The target was a TetR family transcriptional regulator from Sphingomonadaceae.

Target sequence: MGIMLEDTHPALPKAGRPTREQAQARQVALLDTALEHFLDKGYESATIEGIAADVNMTKRTVYAKYPDKAALFRAAVRHGTEARAVGAEVIAATRRDTLEDTLIAIAMLRIGLVGEPAGAKLQRLINTESYRFPDIFQTYYDIAALPTVRFLAQILEEETEAGRLAIGDAMLAANVFMSMVVSGPVRFILSGNMLTAQDIDRRVRFAVDLFLKGAEPR

Starting binder: MKKKEIKALQKILKKLVKLYKKIDKKGKKLIKKLLKKSKKSGGNPEKANRLIFLAIEVLKLFRKIKRKIRKAIARVYSKVEELMEEA

Co-folded model of the target and the binder:
């Protein structure tokens, strides 16, 4: 589903006041803005004051919903993760006639999702701050990664049952594959480098070949 | 004077919300079309993969546009709120 305005309404708006949809859009914009500040400045340097001013809100209004910076941070990270997630229809579209082509398509999907500066910055923020906020990594994994990991794990289970692969732990294998195809591109983007379509294709095909050869029956 | 200003800003808010919904609907339709075309291209994996990549780029573009519209809504909404408290 991606991003949508949520319909949560504790009270009806009075005549001449902004609608529930407008109020919800402001709350989502607060989280968008908070995330921008955290991505740019890190947890410690970002302030509720600066975030609130950026959307013309008072600090008091922000505190009415988020009692401290940590609560706002957790909500902003979750929001940013949900906004970047893809639904089951997109994941299913990676299915191809062969396992090799399916793995390539899954890799291309993941690289496309994380291969932009904002996506890479979010991953870096989560990695940097997960020691202090261990729950944000689990939130990220559950929302952004797990649906694709489960899809791949099911395919690997099917292939193992058919005798075409020898994988003892399909969920672990799926997670390993995702790490193989994602970590290089993210590292390059964070270092300021650009990857060409040719570089991405070469890296993906190498990783897929390595993975499949490692998973062959013996 | 404040009532006239409030009404003008409320009209802007209505237009921004309408624009947000239109952009969201158009983005979803385009992504769905690209994914459908990708599924039909299963016999040509390279084309099918390019279409998925394009769908992701469309998602990113529309996400960026929607964030900008939401921020505009938030700023105008906060201004209306401020003016109503002064009244």
């Amino acid at each position: 589903m991606g991003i949508m305005l949520e319909d949560t309404h504790p009270a009806l708006p009075k005549a001449g006041r902004p609608t529930r949809e407008q109020a919800q859009a402001r709350q989502v914009a607060l989280l968008d803005t908070a995330l921008e500040h955290f991505l740019d400045k890190g947890y410690e340097s970002a302030t509720i004051e600066g975030i609130a001013a950026d959307v013309n809100m008072t600090k008091r209004t922000v505190y009415a919903k988020y009692p401290d910076k940590a609560a706002l941070f957790r909500a902003a990270v979750r929001h940013g993760t949900e906004a970047r997630a893809v639904g089951a229809e997109v994941i299913a579209a990676t299915r191809r006639d062969t396992l090799e082509d399916t793995l390539i398509a899954i890799a291309m999907l993941r690289i496309g999702l994380v291969g932009e500066p904002a996506g890479a910055k979010l991953q870096r923020l989560i990695n940097t701050e997960s020691y202090r906020f261990p729950d944000i990594f689990q939130t990220y994994y559950d929302i952004a990664a797990l649906p694709t990991v489960r899809f791949l794990a099911q395919i690997l289970e099917e292939e193992t049952e058919a005798g075409r692969l020898a994988i003892g732990d399909a969920m672990l294998a799926a997670n390993v594959f995702m790490s193989m195809v994602v970590s290089g591109p993210v590292r390059f983007i964070l270092s300021g480098n650009m990857l060409t379509a040719q570089d991405i294709d070469r890296r993906v095909r190498f990783a897929v070949d390595l993975f499949l050869k490692g998973a062959e029956p013996r | 004077m404040k009532k006239k200003e409030i009404k003008a800003l409320q009209k802007i808010l209505k237009k921004l919300v309408k624009l947000y919904k239109k952009i969201d609907k158009k983005g979803k339709k385009l992504i769905k079309k690209l994914l459908k075309k990708s599924k039909k291209s299963g016999g040509n994996p390279e084309k099918a993969n390019r279409l998925i990549f394009l769908a992701i780029e469309v998602l990113k573009l529309f996400r960026k546009i929607k964030r900008k519209i939401r921020k505009a809504i938030a700023r105008v909404y906060s201004k209306v709120e401020e003016l109503m408290e002064e009244a």

All structures and binding changes described here were computed predictions, not experimental observations.

The first variant, Leu59Arg + Arg67Lys, altered the binder's second helix, where Leu59 grazed target Val86 and Arg67 lay against target Asp32, near the like-charged Arg84. Predicted affinity turned out higher than that of the starting binder, and this variant became the reference, the design on which further replacements were made. Arg59 hydrogen-bonded to the backbone of target Ala83, Arg84 and Ala85, while Lys67 took over a salt bridge to target Glu36 from binder Lys71. Longer reach at 59 or less repulsion at 67 could explain the gain.

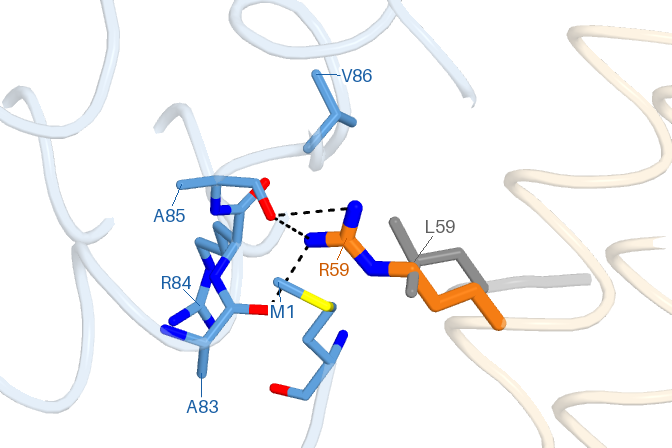
Leu59Arg near target Ala83 to Val86, with the old side chain gray, the new one orange and target residues blue. Each close-up shows one of several predicted models, with close polar atoms joined by dashes; the description keeps to bonds found in a majority of the models.

Phe53Tyr + Lys71Asn changed a ring resting on target Met108 and a lysine paired with target Asp54. When evaluated, this binder was predicted to bind more weakly than the reference. Tyr53 added a hydrogen bond to the Met108 backbone, but the salt bridges from binder positions 71 and 75 to Asp54 both disappeared. Their loss may have contributed, although the tyrosine could also have been responsible.

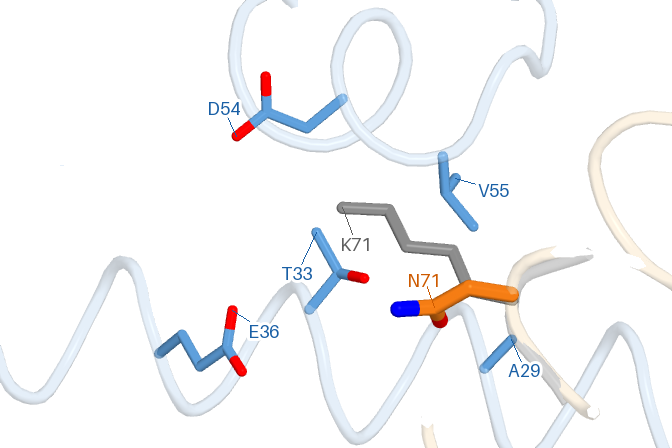
Lys71Asn with target Ala29, Glu36 and Asp54.

In Ile56Leu + Met84Tyr, the original residues touched target Leu113 and Gly16, respectively. The computed expectation was that binding stayed about the same, and the reference was kept. Each new side chain retained its predecessor's partner, suggesting some tolerance of shape at both sites.

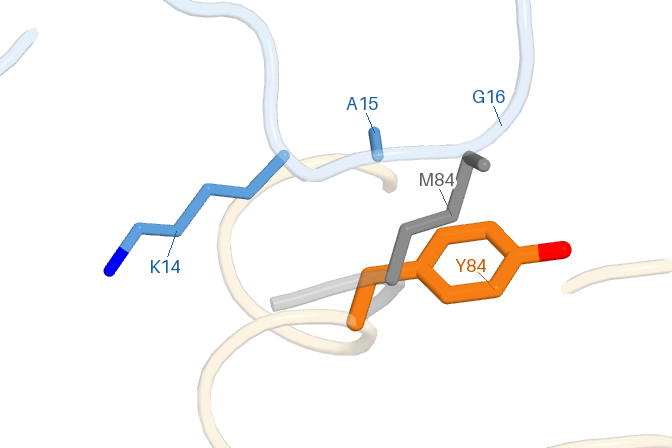
Met84Tyr beside target Lys14, Ala15 and Gly16.

Lys21Ala + Tyr77Phe replaced a lysine salt-bridged to target Glu21 and a tyrosine nestled among target Pro18, Gln22, Ala23 and Arg26. According to the prediction, the variant bound worse than the reference. Ala21 made no lasting contact, and Phe77 kept only Pro18 and Arg26. Either the missing charge pair or the ring's smaller footprint could account for this.

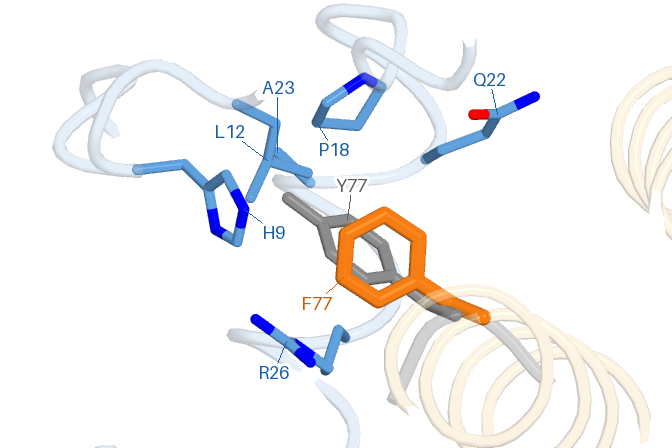
Tyr77Phe with target Pro18, Gln22, Ala23 and Arg26.

Lys32Tyr + Arg59Phe exchanged a lysine that brushed target Glu89 and the arginine bonded to the target backbone from Ala83 to Ala85. Per the model, recognition of the target was probably left intact, and the reference stood. Tyr32 found no steady partner, while Phe59 lay against target Arg84, Val86 and Leu113. Nonpolar contact from a large ring may have made up for the lost hydrogen bonds.

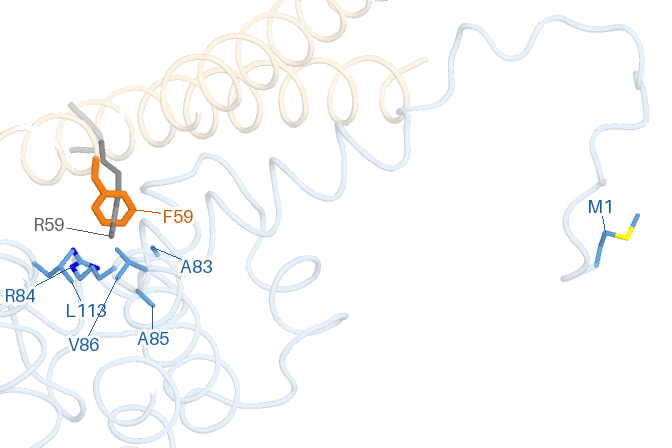
Arg59Phe with target Arg84, Val86 and Leu113.

Arg59Val + Arg70Trp changed that same backbone-bonding arginine along with Arg70, which touched target Val28 and paired with target Asp32. In terms of predicted binding, this was a large step backward from the reference. Val59 fell out of contact, Trp70 settled on target Gln24, Ala25 and Val28, and the binder shifted, losing the hydrogen bond from its Asn49 to target Arg96. Valine may have been too short, tryptophan too bulky, or both.

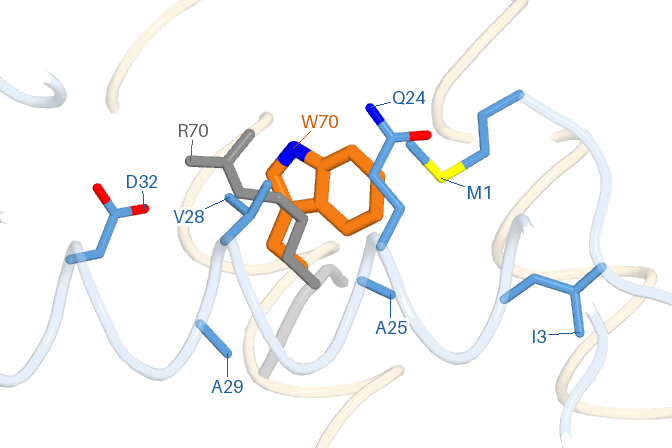
Arg70Trp with target Gln24, Ala25, Val28 and Asp32.

Lys60Glu + Tyr77Lys involved the lysine paired with target Glu116 and the tyrosine set against target Pro18, Gln22, Ala23 and Arg26. Modelled affinity came out lower than that of the reference. Glu60 put a negative charge beside Glu116, and Lys77 touched only Arg26. Both repulsion and the loss of the ring's broad contact were plausible causes.

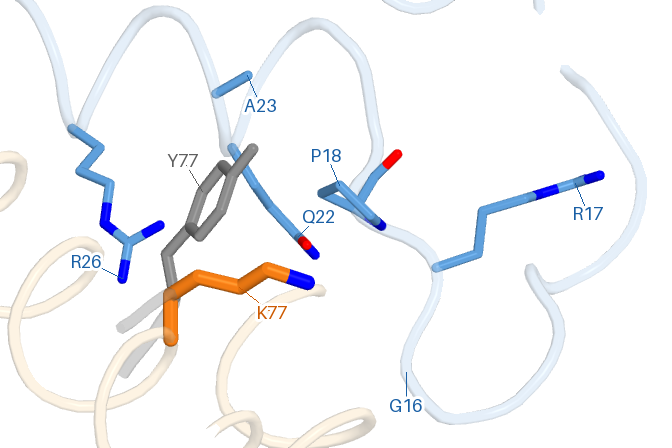
Tyr77Lys with target Pro18, Gln22, Ala23 and Arg26.

Gly42Phe + Ala74Lys enlarged a loop glycine that skimmed target Arg96 and Asp97 and a helical alanine that sat against target Arg26. On evaluation, this binder was predicted to bind far more weakly than the reference. Phe42 touched Asp97 and Lys74 formed a salt bridge with target Asp54, but the binder moved, breaking its Lys21 salt bridge to target Glu21 and its Asn49 hydrogen bond to Arg96. Position 74 may have lacked room for a long side chain, though its effect was not isolated.

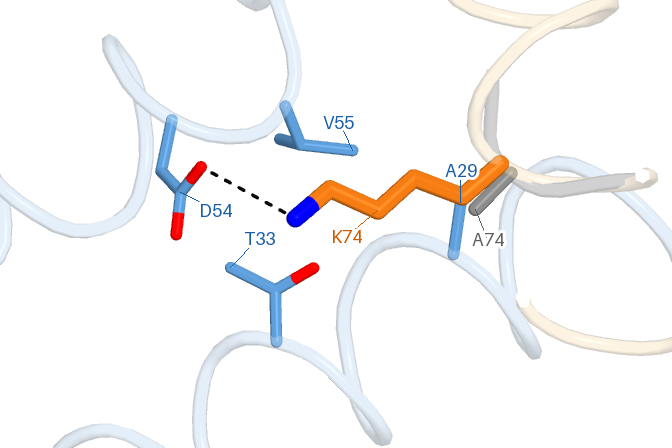
Ala74Lys near target Ala29, Asp54 and Val55, with the old binder superimposed on the new pose.

Before Lys32Glu + Ala48Gly, the lysine only just reached target Glu89 and the alanine rested on target Arg96. The model's estimate was that binding remained essentially unchanged, so neither replacement was kept. Glu32 had no stable contact, while the backbones of binder Gly48 and Gly43 hydrogen-bonded to target Arg96 and Asp97, respectively. These bonds may have offset the missing methyl group.

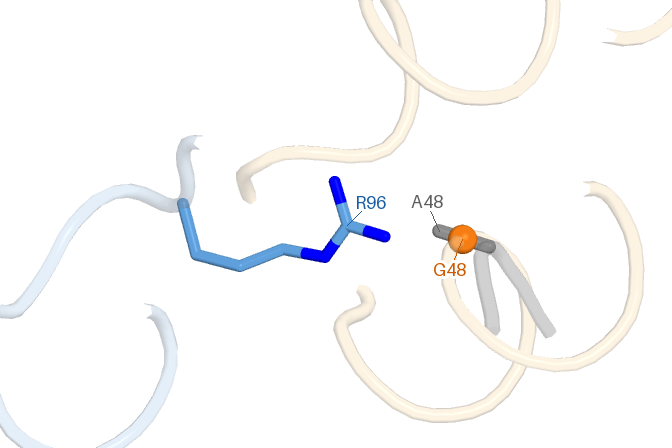
Ala48Gly beside target Arg96.

Leu13Ile + Glu85Leu altered a first-helix leucine lying on target Gln22 and a glutamate near the binder's end that grazed target Arg60. The prediction had this variant binding worse than the reference. Ile13 still touched Gln22, and Leu85 scarcely met target Ala11. Elsewhere, binder Lys71 and Arg75 lost their salt bridges to target Asp54, with Lys71 turning to target Glu36. The contacts at the replaced positions did not explain the result.

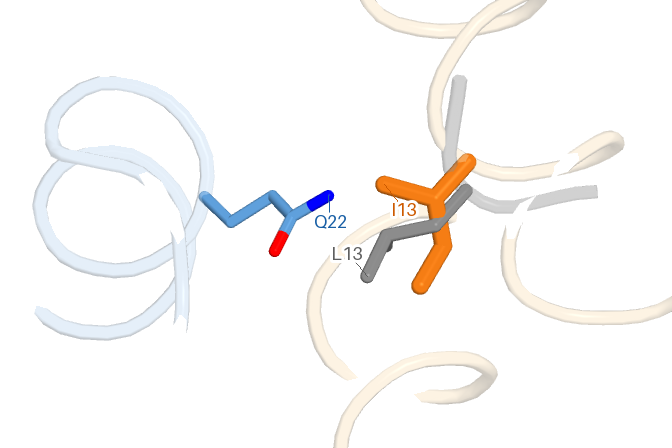
Leu13Ile beside target Gln22.

Gln10Asn + Ala48Glu changed a glutamine hydrogen-bonded to the backbone of target Gly16 and the alanine on target Arg96. Per the model, the pair probably impaired recognition relative to the reference. The shorter Asn10 lost the hydrogen bond. Glu48 gained a salt bridge to Arg96, but binder Asn49 let go of target Arg96 and Ala105, and binder Ile52 of target Ala93. The new charge pair apparently did not repay these losses.

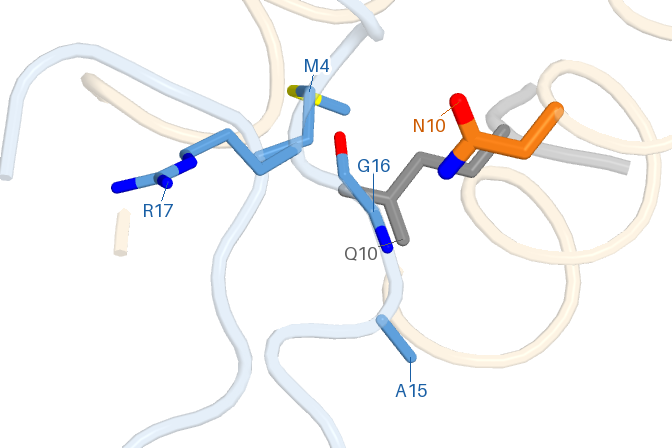
Gln10Asn with target Ala15, Gly16 and Arg17.

Gly42His + Lys71Ser replaced the glycine at the edge of target Arg96 and Asp97 and the lysine paired with target Asp54. For predicted binding, this was neither a gain nor a loss, and the reference remained. His42 hydrogen-bonded to Asp97, while binder positions 71 and 75 both lost their salt bridges to Asp54. The effects may have cancelled, or those bridges may have mattered little.

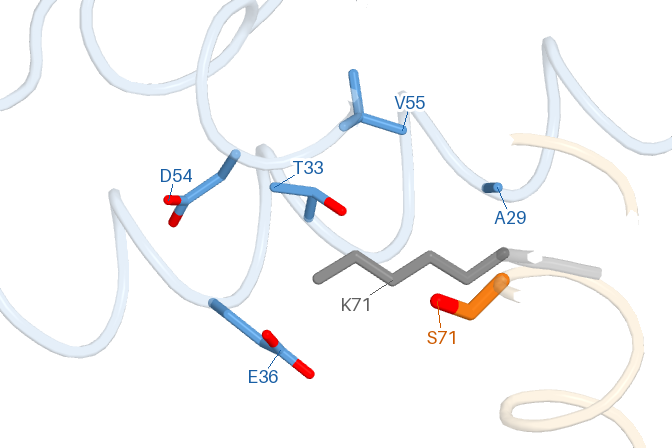
Lys71Ser with target Ala29, Glu36 and Asp54.

Arg70Leu + Arg75Lys exchanged two salt-bridging arginines, the first engaging target Asp32 and Val28, the second target Asp54, Val55 and Asn56. Computed affinity turned out higher, and the variant became the new reference. Leu70 lay across target Ala25, Val28 and Ala29, whereas Lys75 touched only Asn56. With both salt bridges gone, leucine's fit to this small nonpolar patch was a likely explanation, although the two replacements were not tested separately.

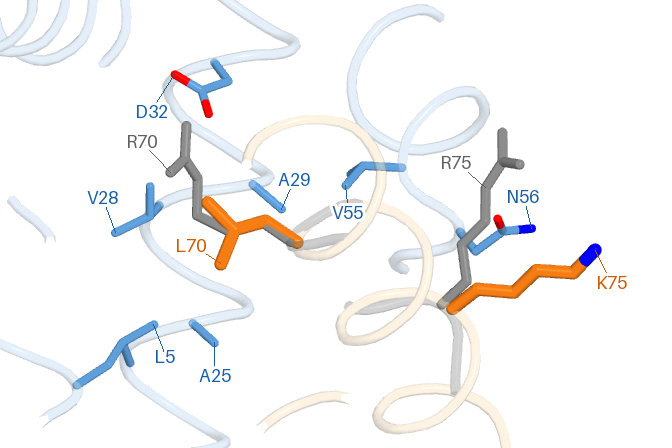
Arg70Leu + Arg75Lys with target Ala25, Val28, Ala29, Asp32 and Asn56.

Ala74Met + Tyr77Val changed two neighbors of target Arg26, of which the tyrosine also met target Pro18, Gln22 and Ala23. Once evaluated, this binder was expected to bind far more weakly than the reference. Met74 reached target Arg26, Ala29 and Val55, but Val77 hardly made contact, and the binder slid, pulling its Gln10 away from target Gly16. This was consistent with a need for a small residue at 74 and a large ring at 77.

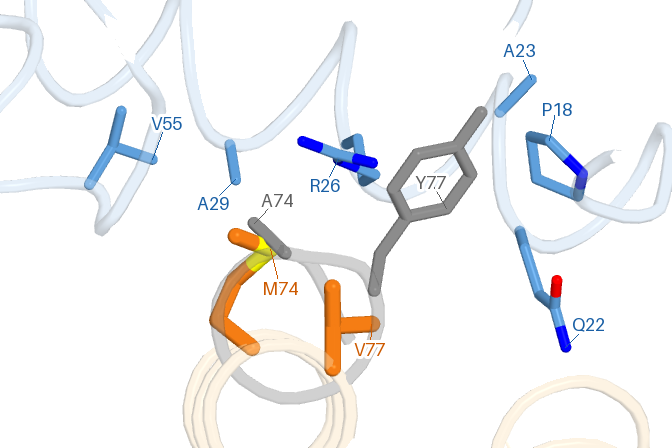
Ala74Met + Tyr77Val with target Pro18, Arg26, Ala29 and Val55.

Val17Leu + Gly42Arg replaced a valine lying on target Glu21 and the loop glycine that skirted target Arg96 and Asp97. The model suggested that binding strengthened over the reference, and both replacements were kept. Leu17 stayed on Glu21. Arg42 ran along target Arg95 and Arg96, hydrogen-bonded to the Arg96 backbone and formed a salt bridge with Asp97. This added grip may have driven the gain, though the leucine could also have helped.

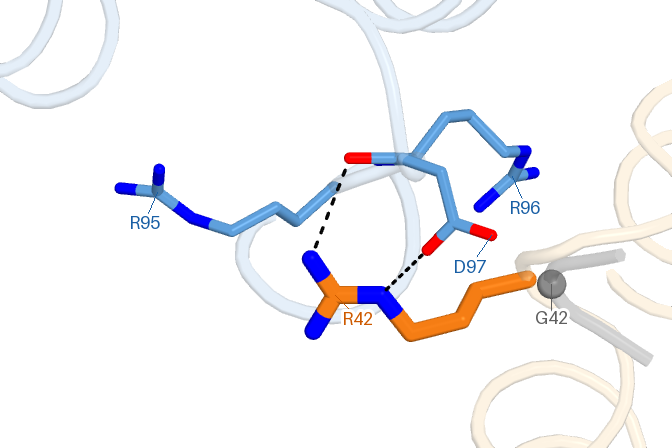
Gly42Arg with target Arg95, Arg96 and Asp97.

That variant was the best overall, carrying Val17Leu + Gly42Arg + Leu59Arg + Arg67Lys + Arg70Leu + Arg75Lys. It was predicted to bind far better than the starting binder, with a confidently modelled interface.

Final binder: MKKKEIKALQKILKKLLKLYKKIDKKGKKLIKKLLKKSKKSRGNPEKANRLIFLAIEVRKLFRKIKKKILKAIAKVYSKVEELMEEA

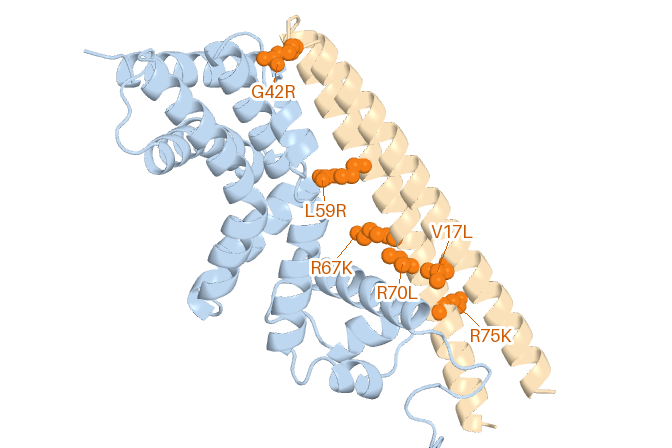
The final complex, with the target pale blue, the binder pale orange and side chains that differ from the start as orange spheres.

Overall, the predictions favored an interface carried mainly by the binder's second helix, although paired replacements left each preference an inference. Position 59 suited a large side chain able to reach target Arg84, either arginine or phenylalanine. Position 70 suited leucine against target Ala25, Val28 and Ala29, and position 77 suited tyrosine between target Pro18 and Arg26. The best design placed positive residues at 21, 42, 60 and 67, opposite target Glu21, Asp97, Glu116 and Glu36, and kept hydrogen bonds from binder Gln10 and Asn49 to target Gly16 and Arg96.

The predictions disfavored variants with a long side chain at 74, a substitute for Tyr77, a negative charge at 60, or valine at 59 together with tryptophan at 70. They did not consistently reward salt bridges, and all the largest predicted losses came with replacements that moved the binder on the target.